The target is a Uma2 family endonuclease from the Terrabacteria group.

Target sequence: MFDSEPEPDIAIIRGKIRDYLHRHPGPADIGLVIEVAHASLAYDQTVKKRLYAAAKIPVYWIINLVNNQVEVYTEPTGTGRNATNQQEQIYGVNDEVRVVIDGRSLAIISAKEILP

Starting binder: EIIIRVKVKEKYAKEVKKELEKIAEEIEKEGGEIYFELKDETAKAIAKVLKFLIRAERGADVTLEEIQ

This is the structural model for those sequences.
Amino acid sequence: MFDSEPEPDIAIIRGKIRDYLHRHPGPADIGLVIEVAHASLAYDQTVKKRLYAAAKIPVYWIINLVNNQVEVYTEPTGTGRNATNQQEQIYGVNDEVRVVIDGRSLAIISAKEILP
Amino acid sequence: EIIIRVKVKEKYAKEVKKELEKIAEEIEKEGGEIYFELKDETAKAIAKVLKFLIRAERGADVTLEEIQ
């Protein structure tokens, strides 16, 4: 069976579960998508990156287990196959990555604690 | 307020759920160190990220969805 929809490993959705009793959360309700990449790295860096940018996901992370880095993509722009992120930050194992939702810092994660 | 939605392949779902239970237990013990026993590096990385997010937003709803 082929699944044609992107399914992020972790999605941070605004609100509480009771806010979604009568509707499903959509892309506009998502503040952050995180993908953990090993075998799928090229797909996560190309196809999924474009799909999430086209959906206007404001922050997209790839936890890159191949190169031991956290890739943070922000400022989505464009539509369809022209969608892209205008900002990119790469964090190594000795860096801290800030979880920011709507301008508010929720957590600071030491990359060495989530990378091998 | 946030919802943390986790989607995990069916074959790892039981282990990831077990790790989520460890995280909840350690939060109740106020900060014990968690040793992850997951063999899959992707599942292990997911659990490690969830630990930080759940500790930071202790009222967050967490949902786990199994995928093929």
């Amino acid at each position: 069976m082929f699944d044609s929809e992107p399914e992020p490993d972790i999605a941070i959705i605004r609100g509480k579960i009771r806010d979604y009793l009568h509707r499903h959360p959509g892309p506009a309700d998502i503040g952050l998508v995180i993908e953990v990449a090993h075998a799928s790295l090229a797909y996560d860096q190309t196809v999924k990156k474009r799909l999430y940018a086209a959906a206007k996901i404001p922050v997209y992370w790839i936890i890159n287990l191949v190169n031991n880095q956290v890739e943070v993509y922000t400022e989505p722009t464009g539509t369809g196959r022209n969608a892209t992120n205008q900002q990119e930050q790469i964090y190594g194992v000795n860096d801290e990555v800030r979880v920011v939702i709507d301008g508010r810092s929720l957590a600071i994660i030491s990359a060495k604690e989530i990378l091998p | 307020e946030i919802i943390i939605r986790v989607k995990v392949k069916e074959k790892y779902a039981k282990e990831v759920k077990k790790e989520l239970e460890k995280i909840a237990e350690e939060i109740e013990k106020e900060g014990g160190e968690i040793y992850f026993e997951l063999k899959d590096e992707t599942a292990k990385a997911i659990a490690k990220v969830l630990k930080f997010l759940i500790r930071a937003e202790r009222g967050a709803d967490v949902t786990l969805e199994e995928i093929q």

All structures and outcomes here are computed predictions, and none comes from an assay.

## Candidate 1: E1P

Binder E1 lies against target G15 and K16, with a backbone hydrogen bond to G15. With E1P, the complex is predicted to form far more readily, and this becomes the running best.

Proline keeps those contacts, but the binder repositions. Its I4 leaves target I12, and its V49 and L50 leave target I10. Binder L50 now meets target V99, while I46 reaches L106 and A107. A stiffer terminus may favor this arrangement, though the local contacts do not explain the gain.

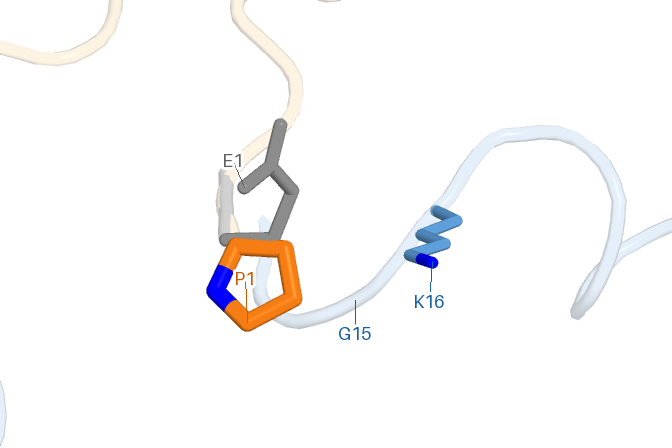
E1P beside target G15 and K16, with the old side chain gray, the new one orange and target residues blue. The close-ups each come from a single predicted structure, whose polar contacts are dashed; the description keeps to bonds found in a majority of the models.

## Candidate 2: E28P

Binder E28, in the second strand, only grazes target I17. Of the running best and E28P, the running best is predicted to bind far better.

P28 makes no lasting contact, and binder K7 loses its salt bridge to target D9. Proline lacks a backbone NH, so it may disturb the binder's sheet.

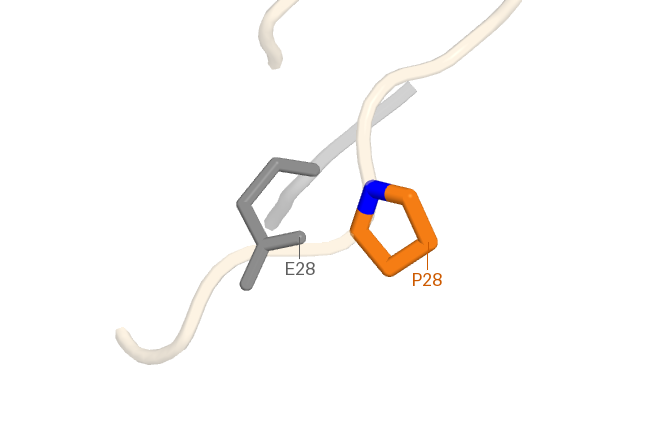
E28P, with no target residue near enough to draw.

## Candidate 3: A45V

Binder A45, in the second helix, has no consistent target contact in the running best. I'd call A45V a heavy loser for predicted binding.

Valine reaches target V36, I63 and L65, but the binder moves and its K7 loses the salt bridge to target D9. Binder I4 returns to target I12 and T42 to V36, as in the starting design. The added hydrophobic contact may favor that earlier, poorer arrangement.

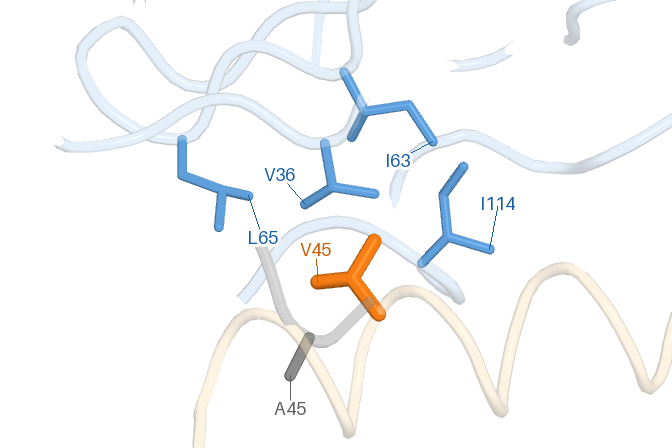
A45V near target V36, I63, L65 and I114, with the old binder overlaid on the new pose.

## Candidate 4: R5L

Binder R5, in the first strand, forms a salt bridge with target E7, touches P8, A11 and I13, and pairs its backbone with A11. Taken on its own, R5L appears to strongly disfavor binding in the prediction.

Leucine keeps the backbone bond and the I13 contact but cannot form the salt bridge, a likely cause of the loss. Starting contacts return, including binder T42 and A45 against target V36.

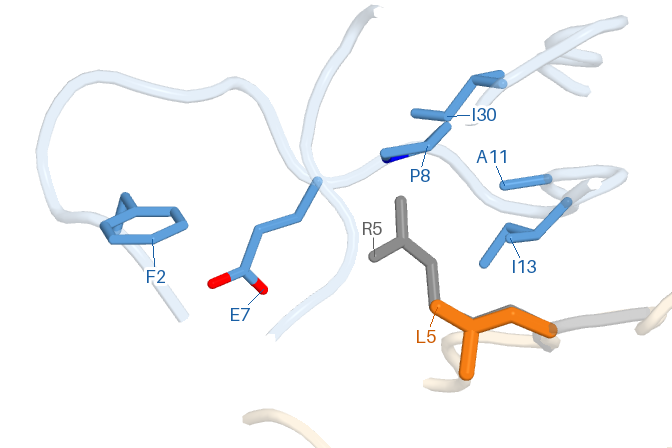
R5L among target F2, E7, P8, A11, I13 and I30.

## Candidate 5: V6H

Binder V6, in the first strand, brushes target D9 and I10. Under V6H, interaction with the target is predicted to be strongly disfavored.

The variant cannot be placed reliably, so its contacts are unknown. A larger, polar ring may fit poorly where valine suits the strand.

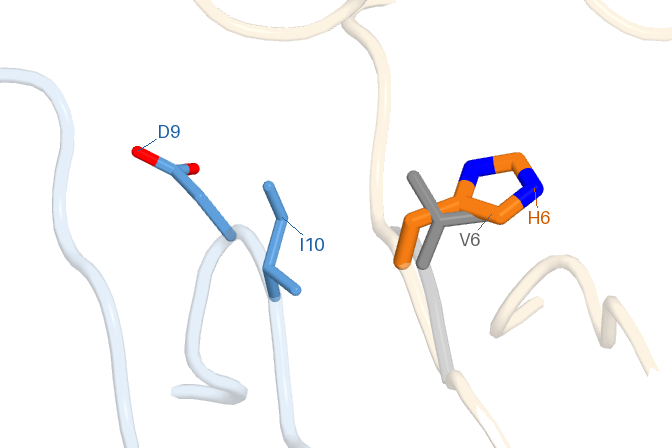
V6H near target D9 and I10.

## Candidate 6: K7Y and F36Q

Binder K7 hydrogen-bonds to the backbones of target E7 and D9 and forms a salt bridge with D9. Binder F36, in the third strand, skims target I17. With both changes, the complex is expected to form far less readily.

Y7 rests against target E7 and P8 and keeps the backbone bond to D9, but loses the salt bridge. Q36 has no stable contact, and the binder shifts. Either the missing charge or the missing phenyl ring could be responsible.

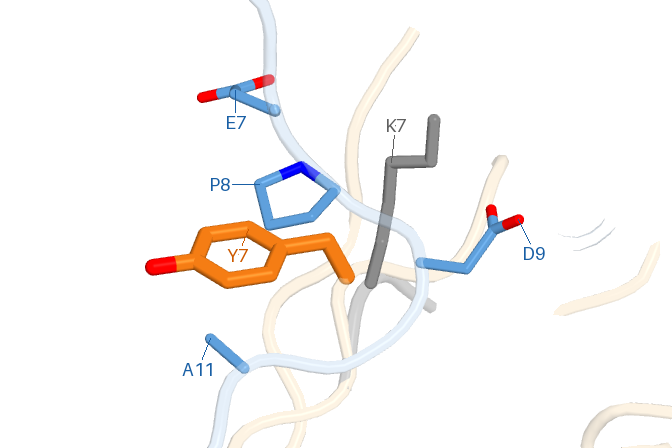
K7Y beside target E7, P8, D9 and A11.

## Candidate 7: E30Q

Binder E30, in the second strand, hydrogen-bonds to target H24. Between the running best and E30Q, the predicted better binder is the running best, by a wide margin.

Q30 loses that bond, and the binder moves, its K7 trading a salt bridge with target D9 for one with E7. The histidine may prefer a charged acceptor to a neutral amide.

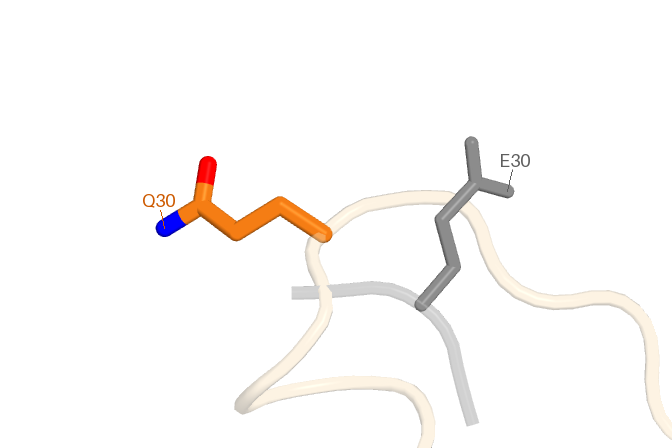
E30Q with the old binder overlaid on the new pose and no target residue within drawing range.

## Candidate 8: I3V and E37D

Binder I3 pairs its backbone with target I13 and nestles against G15, K16, I17 and Y20. Binder E37, in the third strand, touches target K16 and I17 and hydrogen-bonds to the I17 backbone. I'd call this pair a big loser for modelled binding.

V3 keeps the backbone pairing but loses target G15 and Y20, while D37 falls out of contact. Binder V49 and L50 return to target I10. Both side chains are a carbon shorter, so reach probably matters, though their effects cannot be separated.

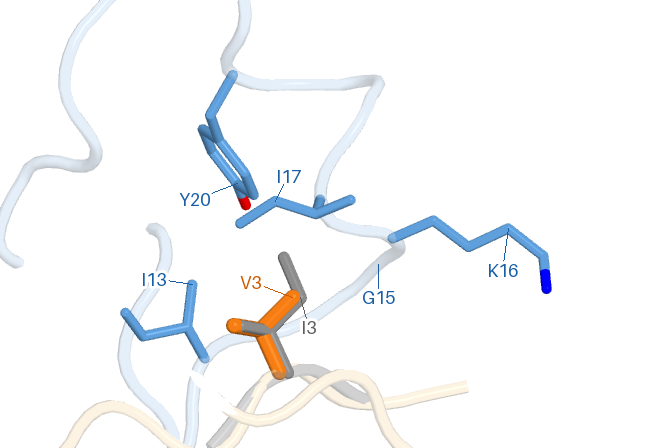
I3V near target I13, G15, K16, I17 and Y20.

## Candidate 9: Y35H and I54K

Binder Y35, in the third strand, leans on target I13. Binder I54, in the second helix, sits against target I34, I63 and I114. Together, Y35H and I54K appear to strongly disfavor predicted binding.

Neither new residue holds a contact, and the binder shifts. A charged lysine is a poor match for a patch of isoleucines, but the smaller ring at position 35 may also contribute.

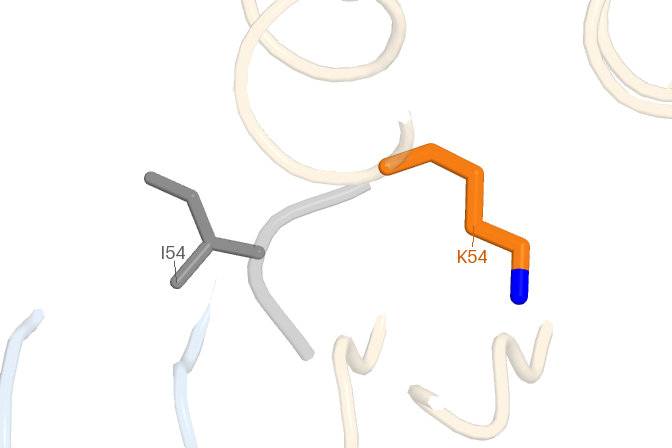
I54K with the old binder overlaid on the new pose and no target residue close enough to show.

## Candidate 10: E57D

Binder E57, in the second helix, touches target V36 and D9, putting like charges close together. Under E57D, the modelled interaction is heavily disfavored.

D57 loses both contacts. The binder moves, its I46 leaving target L106 and A107 and its L50 leaving V99. Aspartate keeps the negative charge and probably lacks the length to reach V36.

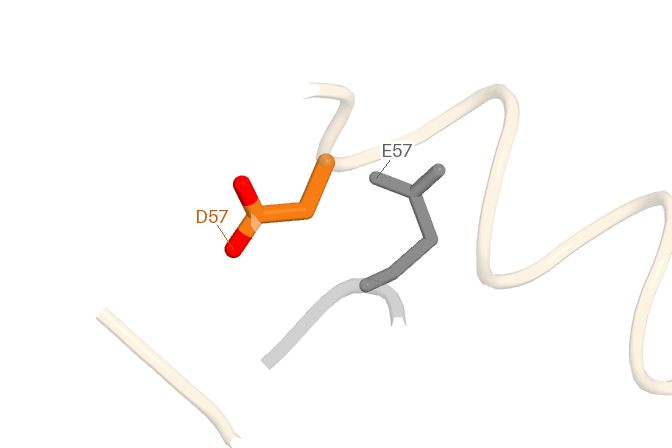
E57D with the old binder overlaid on the new pose and no target residue nearby to draw.

## Candidate 11: E28L

Binder E28 makes only glancing contact with target I17. With E28L, the complex is computed to form much less readily.

Leucine does not settle against I17, and the binder regains starting contacts with target I12 and V36. Both proline and leucine fare badly here, suggesting that glutamate itself matters, though its faint contact does not explain why.

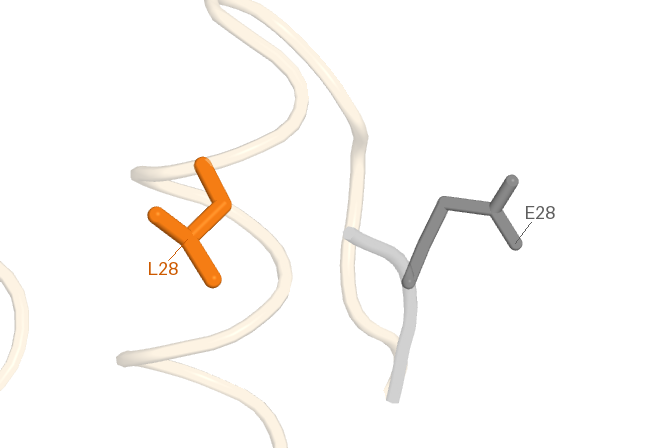
E28L with the old binder overlaid on the new pose and no target residue in range.

## Candidate 12: I4M and I27D

Binder I4, in the first strand, lightly touches target I10 and A11, and binder I27, in the second, brushes target I17. Of the running best and this variant, the running best is the better predicted binder.

M4 gains firmer contact with target I10 and I12, while D27 has none. Binder P1 loses its backbone bond to target G15, and binder K7 its salt bridge to D9. Replacing strand isoleucines may loosen the sheet, but neither change is tested alone.

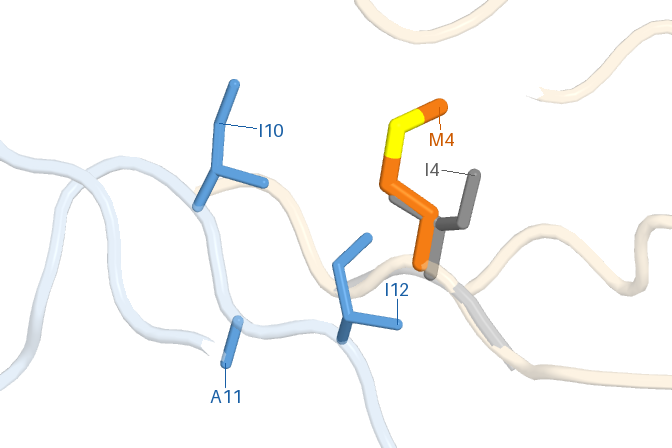
I4M beside target I10, A11 and I12.

## Candidate 13: F36L and A47F

Binder F36 grazes target I17, and binder A47, in the second helix, skims target A107, I108 and I109. I'd call this combination a major loser for expected binding.

Neither new side chain engages the target. The binder shifts, bringing its K7 near the like charge of target K48. Phenylalanine may be too bulky at position 47, or missed at position 36.

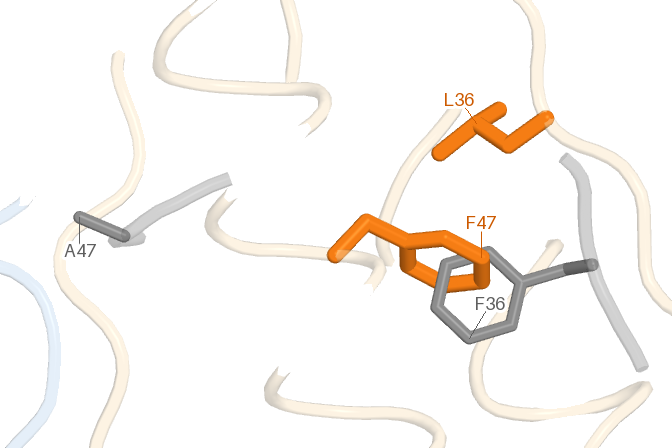
A47F and F36L with the old binder overlaid on the new pose and no target residue close enough to include.

## Candidate 14: E28L and L50V

Binder E28 lies at the edge of target I17, while binder L50, in the second helix, rests on target V99 and I109. Taken together, these changes appear to strongly disfavor computed binding.

L28 again finds no partner, and V50 sits against target I10 in a shifted pose. Valine may be too short, but E28L alone already causes a large loss, so the effect of L50V is unclear.

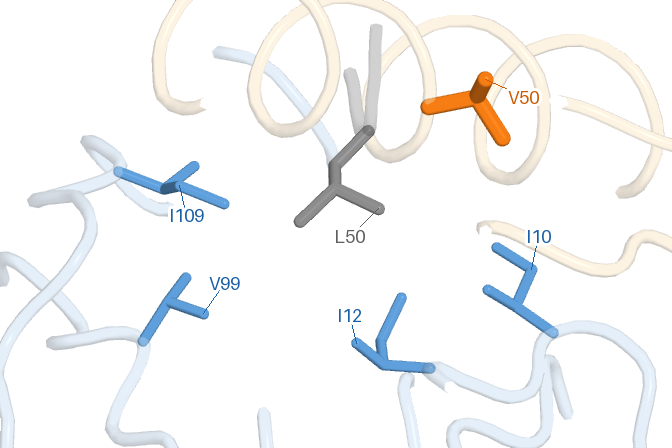
L50V among target I10, I12, V99 and I109.

## Candidate 15: R5Y

Binder R5 pairs with the charge of target E7 and the backbone of A11, and also touches P8 and I13. Under R5Y, the predicted interaction is sharply disfavored.

Tyrosine keeps the backbone bond and contacts target M1, F2 and A11, but the salt bridge disappears and the binder moves. As with leucine, nonpolar contact seems unable to replace the positive charge.

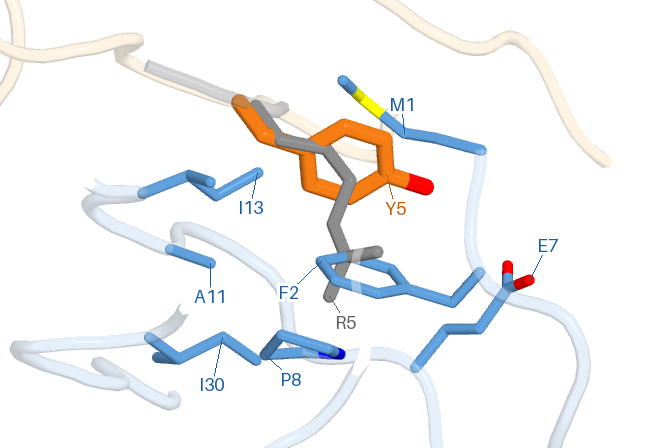
R5Y near target M1, F2, E7, P8, A11, I13 and I30.

## Candidate 16: R5K and E57Q

Binder R5 holds the salt bridge to target E7 and lies along P8, A11 and I13. Binder E57 touches target V36 and the similarly charged D9. With R5K and E57Q, the complex is predicted to form more readily, and this becomes the running best.

K5 keeps the salt bridge and the backbone bond to target A11, and adds a hydrogen bond to the P8 backbone. Q57 keeps target D9 and V36, adds I10, and removes the charge repulsion. Unlike aspartate, glutamine preserves the side chain's length. Either change, or both, could account for the gain.

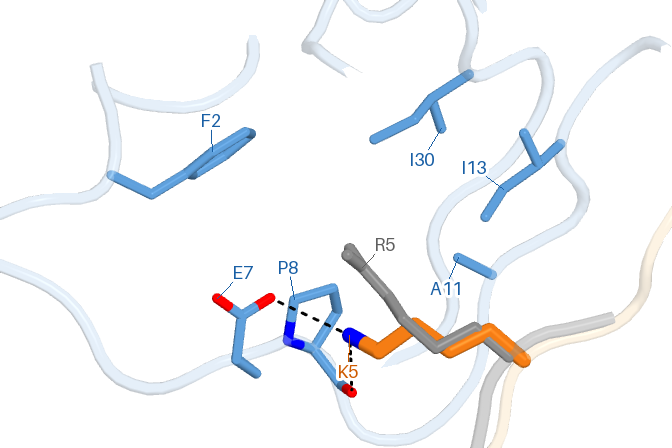
R5K among target F2, E7, P8, A11, I13 and I30.

## The best design

Candidate 16 is the best overall, carrying E1P, R5K and E57Q. It is predicted to bind far better than the starting design, with a confidently modelled interface.

Final binder: PIIIKVKVKEKYAKEVKKELEKIAEEIEKEGGEIYFELKDETAKAIAKVLKFLIRAQRGADVTLEEIQ

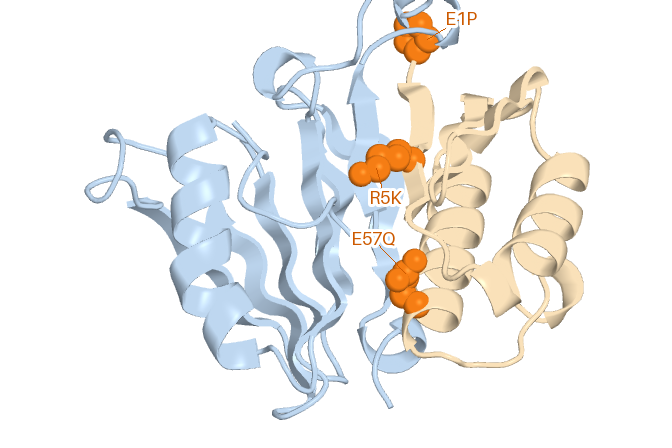
The whole final complex, with the target pale blue, the binder pale orange and the side chains that differ from the start as orange spheres.

## What this target wants

The predictions favor a binder strand whose positions 1, 3, 5 and 7 pair with the backbones of target G15, I13, A11 and D9. They favor proline at position 1, isoleucine at 3 against target K16, I17 and Y20, and a positive charge at 5 facing target E7. Lysine at 7 suits the same acidic stretch.

Along the second helix, they favor hydrophobic side chains: binder I46 on target A107, L50 on V99 and I109, L53 on I10, and I54 on I34, I63 and I114. Binder K51 adds a salt bridge to target E113, and a long, neutral side chain at 57 suits the surface by target D9 and V36. The support for positions 3, 7, 50, 54 and Q57 comes from contacts and paired changes, and positions 46, 51 and 53 are never varied.

The predictions favor keeping binder V6, E28, E30 and a small residue at 45, despite their sparse contacts. They disfavor removing the charge at 5 and shortening the side chain at 57. Extra hydrophobic contact can also accompany a predicted loss when the binder slides toward its starting arrangement.